The target is an HNH endonuclease from Gammaproteobacteria.

Target sequence: MAAPAPFFSHVDRVLADFAKKDKPTSADFAAIQALGVFYDKLDKYRIAANNMADSALKSEGHNSTRLARHMALAGDCRPSEKCDCHAIISGGHQKAIAARAIMAWLKFRIDDPHNGAWLPRDWEDRRHMPAHLQNAVPHKRIHHDQYFNWLGNRINWITITSADQLVFTLHFIRRSLQQGSVPPAVMPQTGRV

Starting minibinder: QIDSDMKELISLLKAIVKEEESTNDDDAKELLKYLFAALEEWIKDDDDDDDFEDFLKLLKKFR

Co-folded model of the target and the binder:
């Protein structure tokens, strides 16, 4: 059994705790209702992909506010005011077309939280992130050719043959960006800001 | 329509936070903190809603 996503595991714990209570409080019911709404909103977004043509999935515009909202529904809330929600596979860049085709083939929409990564906005914003993100690649420094080549080496028709493999690879890329564990050519080389 | 479910949940949670101020359940408080943070992401740019501003003040006191 694959390890559950944090959101699903969290919901399972809350439901189990609720089921043990003899007299649930108003707060208990509100928590269950809120988690149900979160799950339902994210699930409806994902399920709609099944009725979208490949061309619609490939061309769906990225919206950073929408991605941030979906990250929060998945249990990964904005960690600082000085961060951006980075789309690992870009919605608009020509060099991400092949990766978007793989997303479309597997019925993933561009603003699925699996495609998101919280990153500091620029070098000076790292100090405003929680400790595990203070070495992260700044968002402003990753939209260049070396990033897209690195992405394409990991997300292509040879490496990705299933939805589970896409999710695993997106999470690996997210972790690499958030730890600063990327090839030097991917992270900015200027050092000045 | 997308925001109406979230606004209703905010109103419900606001009333319940007042009721739960005397509770000692730390796990419930941490879950409520998450729920409020996620709801804030969805409605943080709704500057016309006085209930939202009161909600944010209550959330800060609860934390």

All structures and outcomes here were computed by modelling the complex, and none was measured.

## Trial 1: Tyr34→Asp + Lys44→Ala

The binder's Tyr34 rested against the target's Phe38, Gly75 and Cys77 and hydrogen-bonded to the backbone of Ala72, Leu73 and Gly75. The binder's Lys44 sat near the target's Arg78, another positive charge.

Replacing both brought a large predicted loss, with no reliable placement of the binder. Aspartate is short and charged, so it probably could not reproduce the tyrosine's packing or reach, though the alanine may also have contributed.

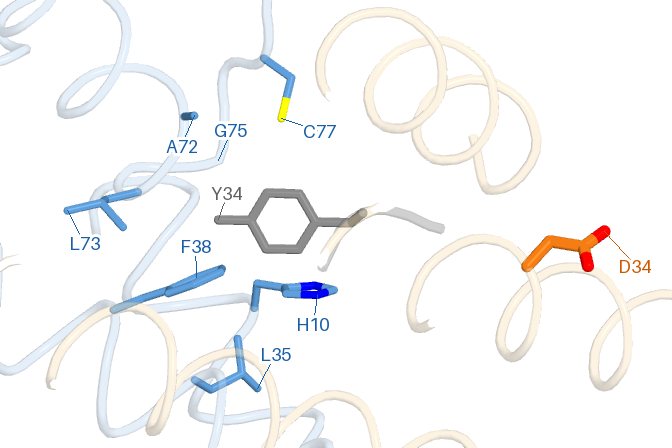
Tyr34→Asp overlaid on the earlier pose near the target's Phe38, Gly75 and Cys77, with old side chains gray, new ones orange and target residues blue. These views use one predicted model apiece and draw its polar contacts as dashes; only those that persist from model to model count as bonds in the text.

## Trial 2: Glu19→Leu + Tyr34→Phe

The binder's Glu19 hydrogen-bonded to the target's Ser26, while its Tyr34 bonded to the target backbone around Leu73.

The calculation disfavored the pair and left the pose uncertain. Phenylalanine keeps the ring but lacks the hydroxyl, and leucine's side chain cannot hydrogen-bond, so either missing polar group could be responsible.

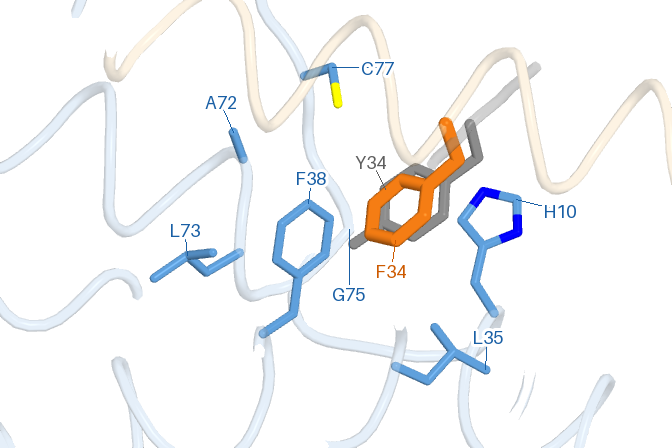
Tyr34→Phe beside the target's Ala72, Leu73 and Gly75.

## Trial 3: Leu12→Ile + Glu41→Ile

The binder's Leu12 lay against the target's Ala30 and Gln33. Its Glu41 touched the target's Ala68, Arg69 and Ala72 and formed a salt bridge with Arg78.

Predicted binding was sharply reduced, and no dependable complex emerged. Removing a negative charge beside two arginines is a plausible cause. Isoleucine also branches close to the backbone, which may fit either helical site poorly.

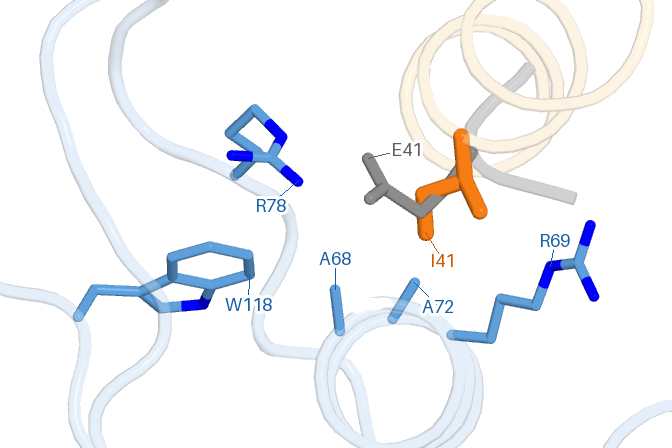
Glu41→Ile overlaid on the earlier pose near the target's Arg69 and Arg78.

## Trial 4: Ile2→Thr + Leu9→Arg + Leu31→Val

The binder's Ile2 made a backbone hydrogen bond to the target's Lys41. Its Leu9 covered the target's Ala34 and Val37, and its Leu31 met Val14 and Ala31.

This set was strongly disfavored, leaving the binding mode unresolved. Arginine would bring charge onto a nonpolar patch and valine has less reach than leucine, but the effects cannot be separated.

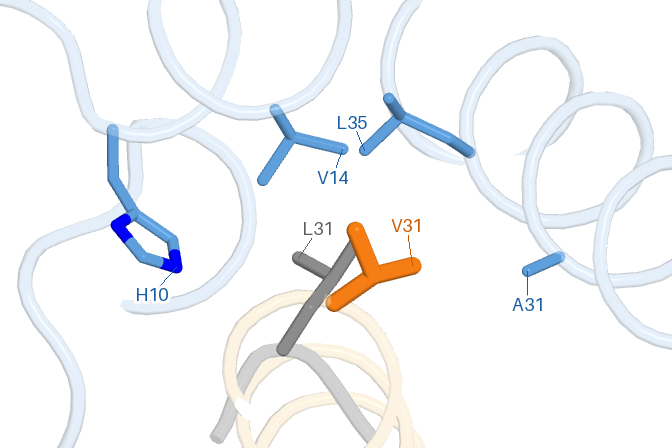
Leu31→Val near the target's Val14 and Ala31.

## Trial 5: Asp5→Leu + Glu19→Asp + Leu39→Met

The binder's Asp5 only grazed the target's Val37 and Lys41. Its Glu19 bonded to the target's Ser26, and its Leu39 leaned on Phe38.

A large predicted loss followed, again without a trustworthy pose. The shorter aspartate may have fallen short of Ser26, or removing Asp5's charge near the target's Lys41 may have mattered.

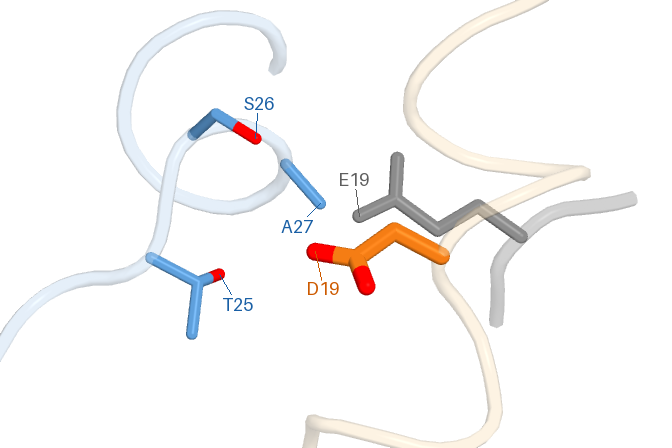
Glu19→Asp beside the target's Thr25, Ser26 and Ala27.

## Trial 6: Ala28→Gln + Leu35→Phe

The binder's Ala28 had no consistent partner, and its Leu35 sat against the target's Ala31, Ala34 and Phe38.

Predicted binding improved, making this the best design so far. Phe35 kept those contacts and also reached the target's Leu35, while Gln28 just brushed the target's Ala27. The small target alanines probably leave room for a ring, although the two substitutions were not tested separately.

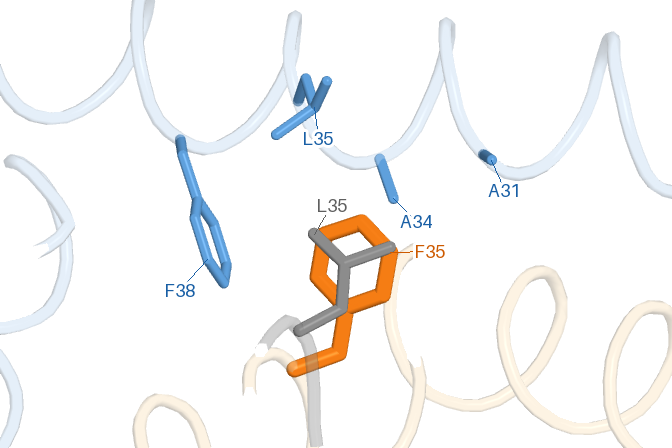
Leu35→Phe among the target's Ala31, Ala34, Leu35 and Phe38.

## Trial 7: Ala38→Ile + Leu58→Tyr

The binder's Ala38 nestled against the target's Phe38 and Ala72, while its Leu58 made no lasting target contact.

The result was a predicted loss. Ile38 touched the same residues and Tyr58 found no partner, but the binder's Tyr34 lost its hydrogen bonds to the target's Ala72 and Gly75. Extra bulk one helical turn away may have nudged the tyrosine out of position.

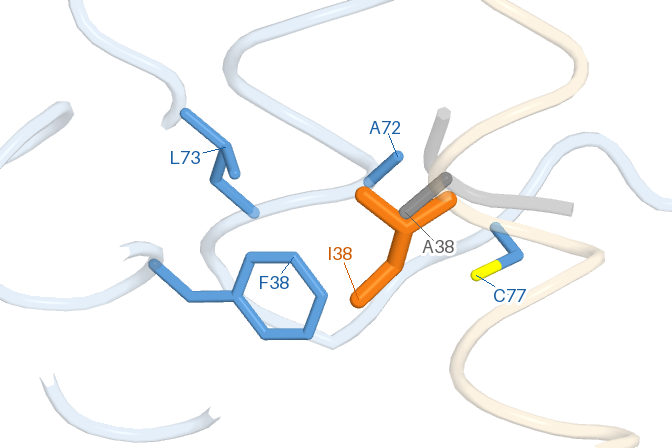
Ala38→Ile beside the target's Phe38 and Ala72.

## Trial 8: Asp27→Phe + Lys44→Arg + Leu59→Met

Two of these binder residues faced like charges: Asp27 near the target's Asp17, and Lys44 near its Arg78. The binder's Leu59 had no steady target contact.

The calculation favored the combination, which became the best design so far. Phe27 spread across the target's Val14, Asp17, Phe18, Lys21 and Asp28. Arg44, though still positive, lay along the target's Arg78 and formed a salt bridge with Glu81. Met59 stayed out of the interface. Trading repulsion for packing probably helped, as may the new salt bridge.

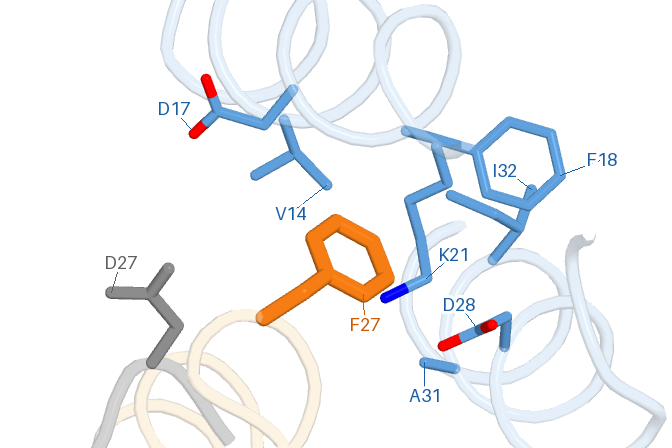
Asp27→Phe near the target's Val14, Asp17, Phe18, Lys21 and Asp28.

## Trial 9: Leu12→Met + Phe35→Ala

The binder's Leu12 now covered the target's Ala30, Gln33 and Ala34, and its Phe35 spanned Ala31, Ala34, Leu35 and Phe38.

Predicted binding was reduced. Met12 let go of the target's Ala30, and Ala35 reached only Phe38. The binder's Phe27 and Leu31 picked up the target's Ala31, but apparently could not make up for the lost packing.

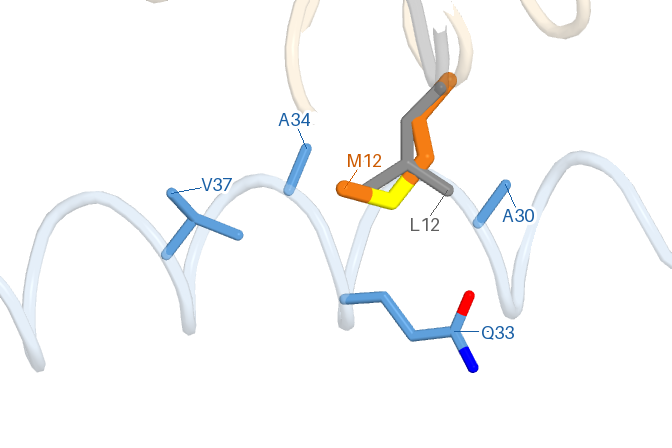
Leu12→Met beside the target's Ala30, Gln33 and Ala34.

## Trial 10: Met6→Phe + Leu31→Arg + Tyr34→Val

The binder's Met6 touched the target's Lys41, and its Leu31 touched Val14. Its Tyr34 retained the hydrogen bonds to the target backbone and now also met His10.

The predicted loss was large, and the model could not dock the binder convincingly. Valine offers neither ring nor hydroxyl, and arginine would put charge against the target's Val14. Both are plausible causes.

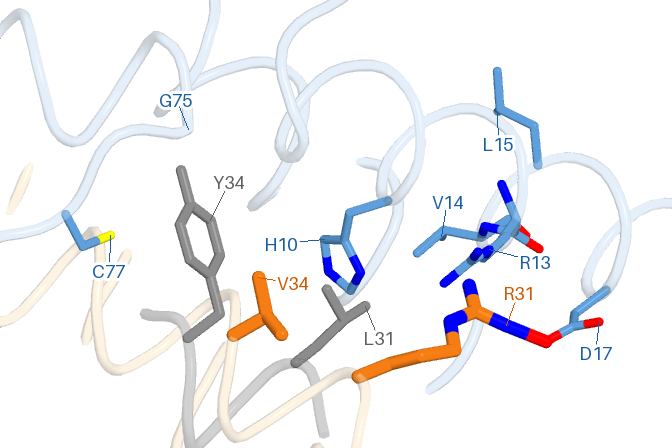
Tyr34→Val + Leu31→Arg near the target's His10, Val14, Gly75 and Cys77.

## Trial 11: Asp25→Glu + Ala37→Arg + Asp45→Glu

The binder's Asp25 formed a salt bridge with the target's Lys21, close to the like-charged Asp28. Its Ala37 touched the target's Cys77, and its Asp45 had no regular partner.

These substitutions were heavily disfavored. Glu25 and Arg37 kept the old contacts and Glu45 reached the target's Thr65, but the binder's Phe27 slipped off Phe18 and Lys21. That slip may have contributed, though the contacts do not readily explain so large a drop.

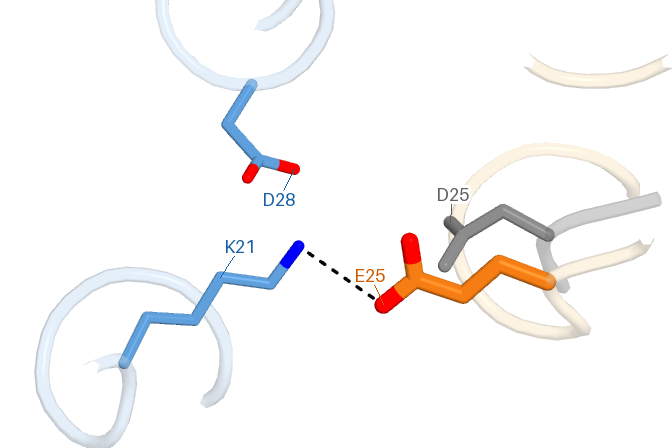
Asp25→Glu beside the target's Lys21 and Asp28.

## Trial 12: Leu12→Ile + Ala38→Glu + Glu41→Ala

The binder's Leu12 rested on the target's Ala30, Gln33 and Ala34, and its Ala38 on Phe38 and Ala72. Its Glu41 touched the target's Ala68 and Arg69 and paired with Arg78.

Predicted binding fell steeply, with no credible pose. Glutamate at 38 would crowd charge into a tight nonpolar site, while alanine at 41 gives up the salt bridge. Isoleucine at 12, shared with trial 3, also remains a suspect.

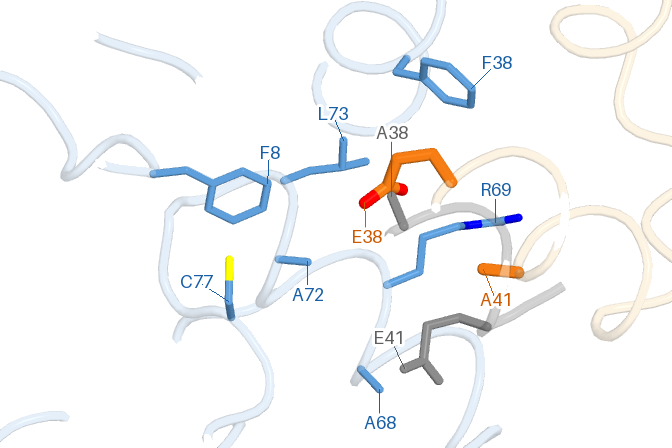
Ala38→Glu + Glu41→Ala near the target's Phe38, Arg69 and Ala72.

## Trial 13: Ile16→Tyr + Trp42→Leu

The binder's Ile16 sat on the target's Ala30 and Ala31, and its Trp42 lay against Lys41, Arg69 and Leu73.

The pair gave a predicted loss. Tyr16 shifted from the target's Ala30 to Ala27. Leu42 traded the target's Lys41 for Phe38 and gained a backbone hydrogen bond to Arg69. The smaller leucine may cover this site less well, or tyrosine may be too bulky at 16.

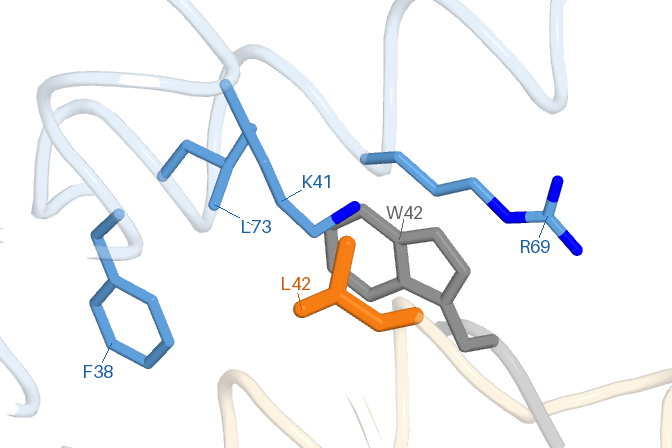
Trp42→Leu among the target's Phe38, Lys41, Arg69 and Leu73.

## Trial 14: Ile16→Tyr + Phe35→Leu

The binder's Ile16, on the target's Ala30 and Ala31, was changed again, this time with Phe35, which bridged the target's Ala31, Ala34, Leu35 and Phe38.

This too was disfavored by the calculation. The binder's Leu35 kept the ring's partners, while Tyr16 met the target's Ser26 and Ala30 and left Ala31. Both designs with Tyr16 lost ground, suggesting an awkward fit, although leucine may also fill its site less fully.

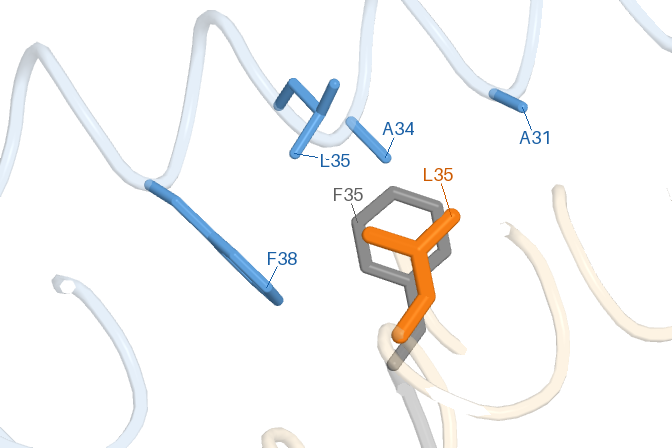
Phe35→Leu beside the target's Ala31, Ala34, Leu35 and Phe38.

## Trial 15: Asp25→Ser + Phe27→Glu + Asp45→His

The binder's Asp25 paired with the target's Lys21, its Phe27 covered the patch around Val14 and Phe18, and its Asp45 had no stable contact.

Predicted binding was reduced. Ser25 lost the salt bridge, Glu27 scarcely reached the target's Asp17, and His45 touched Thr65. Giving up the ring's packing and returning a negative charge to that spot probably hurt, along with the missing salt bridge.

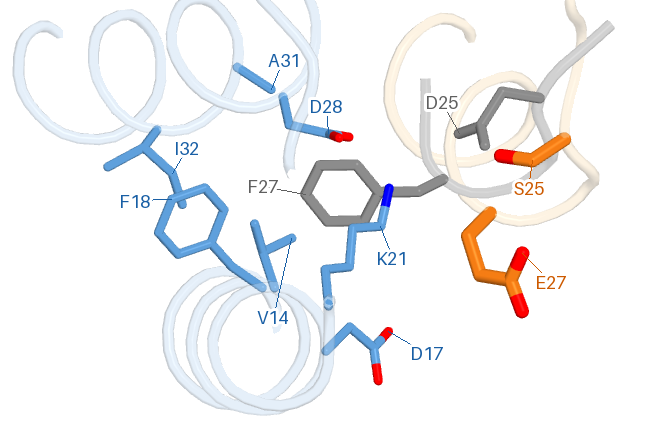
Phe27→Glu + Asp25→Ser near the target's Asp17, Phe18, Lys21 and Asp28.

## Trial 16: Phe55→Leu + Leu56→Ile

Phe55 and Leu56 lay in the binder's third helix, neither in steady contact with the target.

The outcome was a predicted gain, and both substitutions were kept. Neither new residue engaged the target, so contacts do not explain the improvement. A change in the binder's own packing is possible.

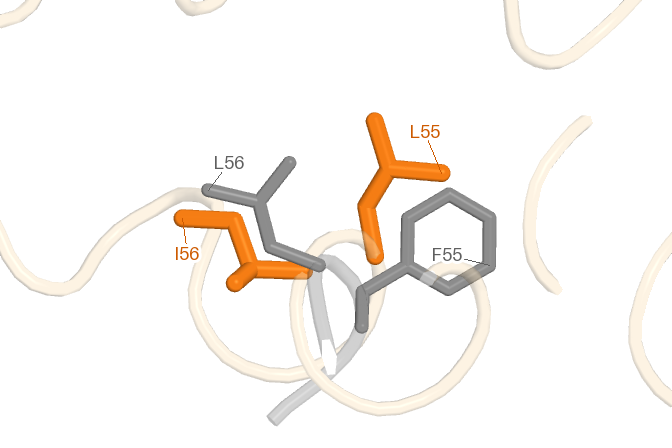
Phe55→Leu + Leu56→Ile, with no target residue close enough to be drawn.

## The final design

The best design overall combined the substitutions from trials 6, 8 and 16. Its predicted binding was much better than the starting design's, with a confidently modelled interface.

Final sequence: QIDSDMKELISLLKAIVKEEESTNDDFQKELLKYFFAALEEWIRDDDDDDDFEDLIKLMKKFR

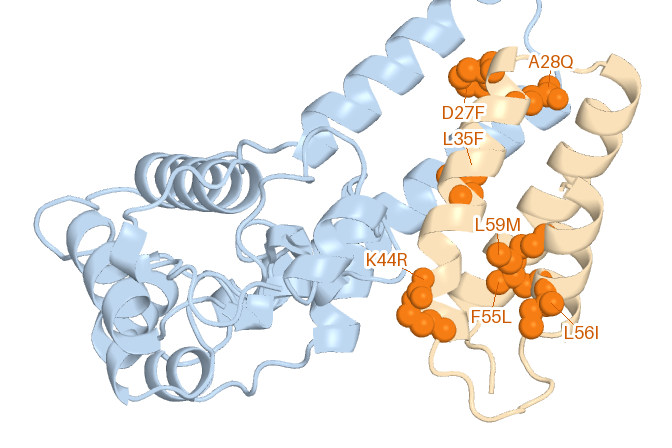
The final complex, with the target pale blue, the binder pale orange and side chains that differ from the start as orange spheres.

## What this target wants

Since substitutions always came in groups, preferences at single positions are inferences. The predictions favor a largely nonpolar face built from two binder helices. On the first, Leu9, Leu12 and Ile16 cover the target's alanine-rich helix. On the second, aromatic rings suit position 27, over the target's Val14 and Phe18, and position 35, beside its Phe38. The binder's Leu31, Leu39 and Trp42 complete the packing.

The calculations also favor tyrosine at binder position 34, where it combines packing with hydrogen bonds to the target backbone, and a small alanine at 38. Around the edge, the preferred design pairs binder Asp25, Glu41 and Arg44 with target Lys21, Arg78 and Glu81, respectively, and keeps Glu19 hydrogen-bonded to the target's Thr25.

The predictions argue against charge at binder positions 9, 31 and 38, an acid at 27, extra bulk at 16 or 38, a smaller side chain at 35, and any of the tested replacements for Tyr34 or Glu41.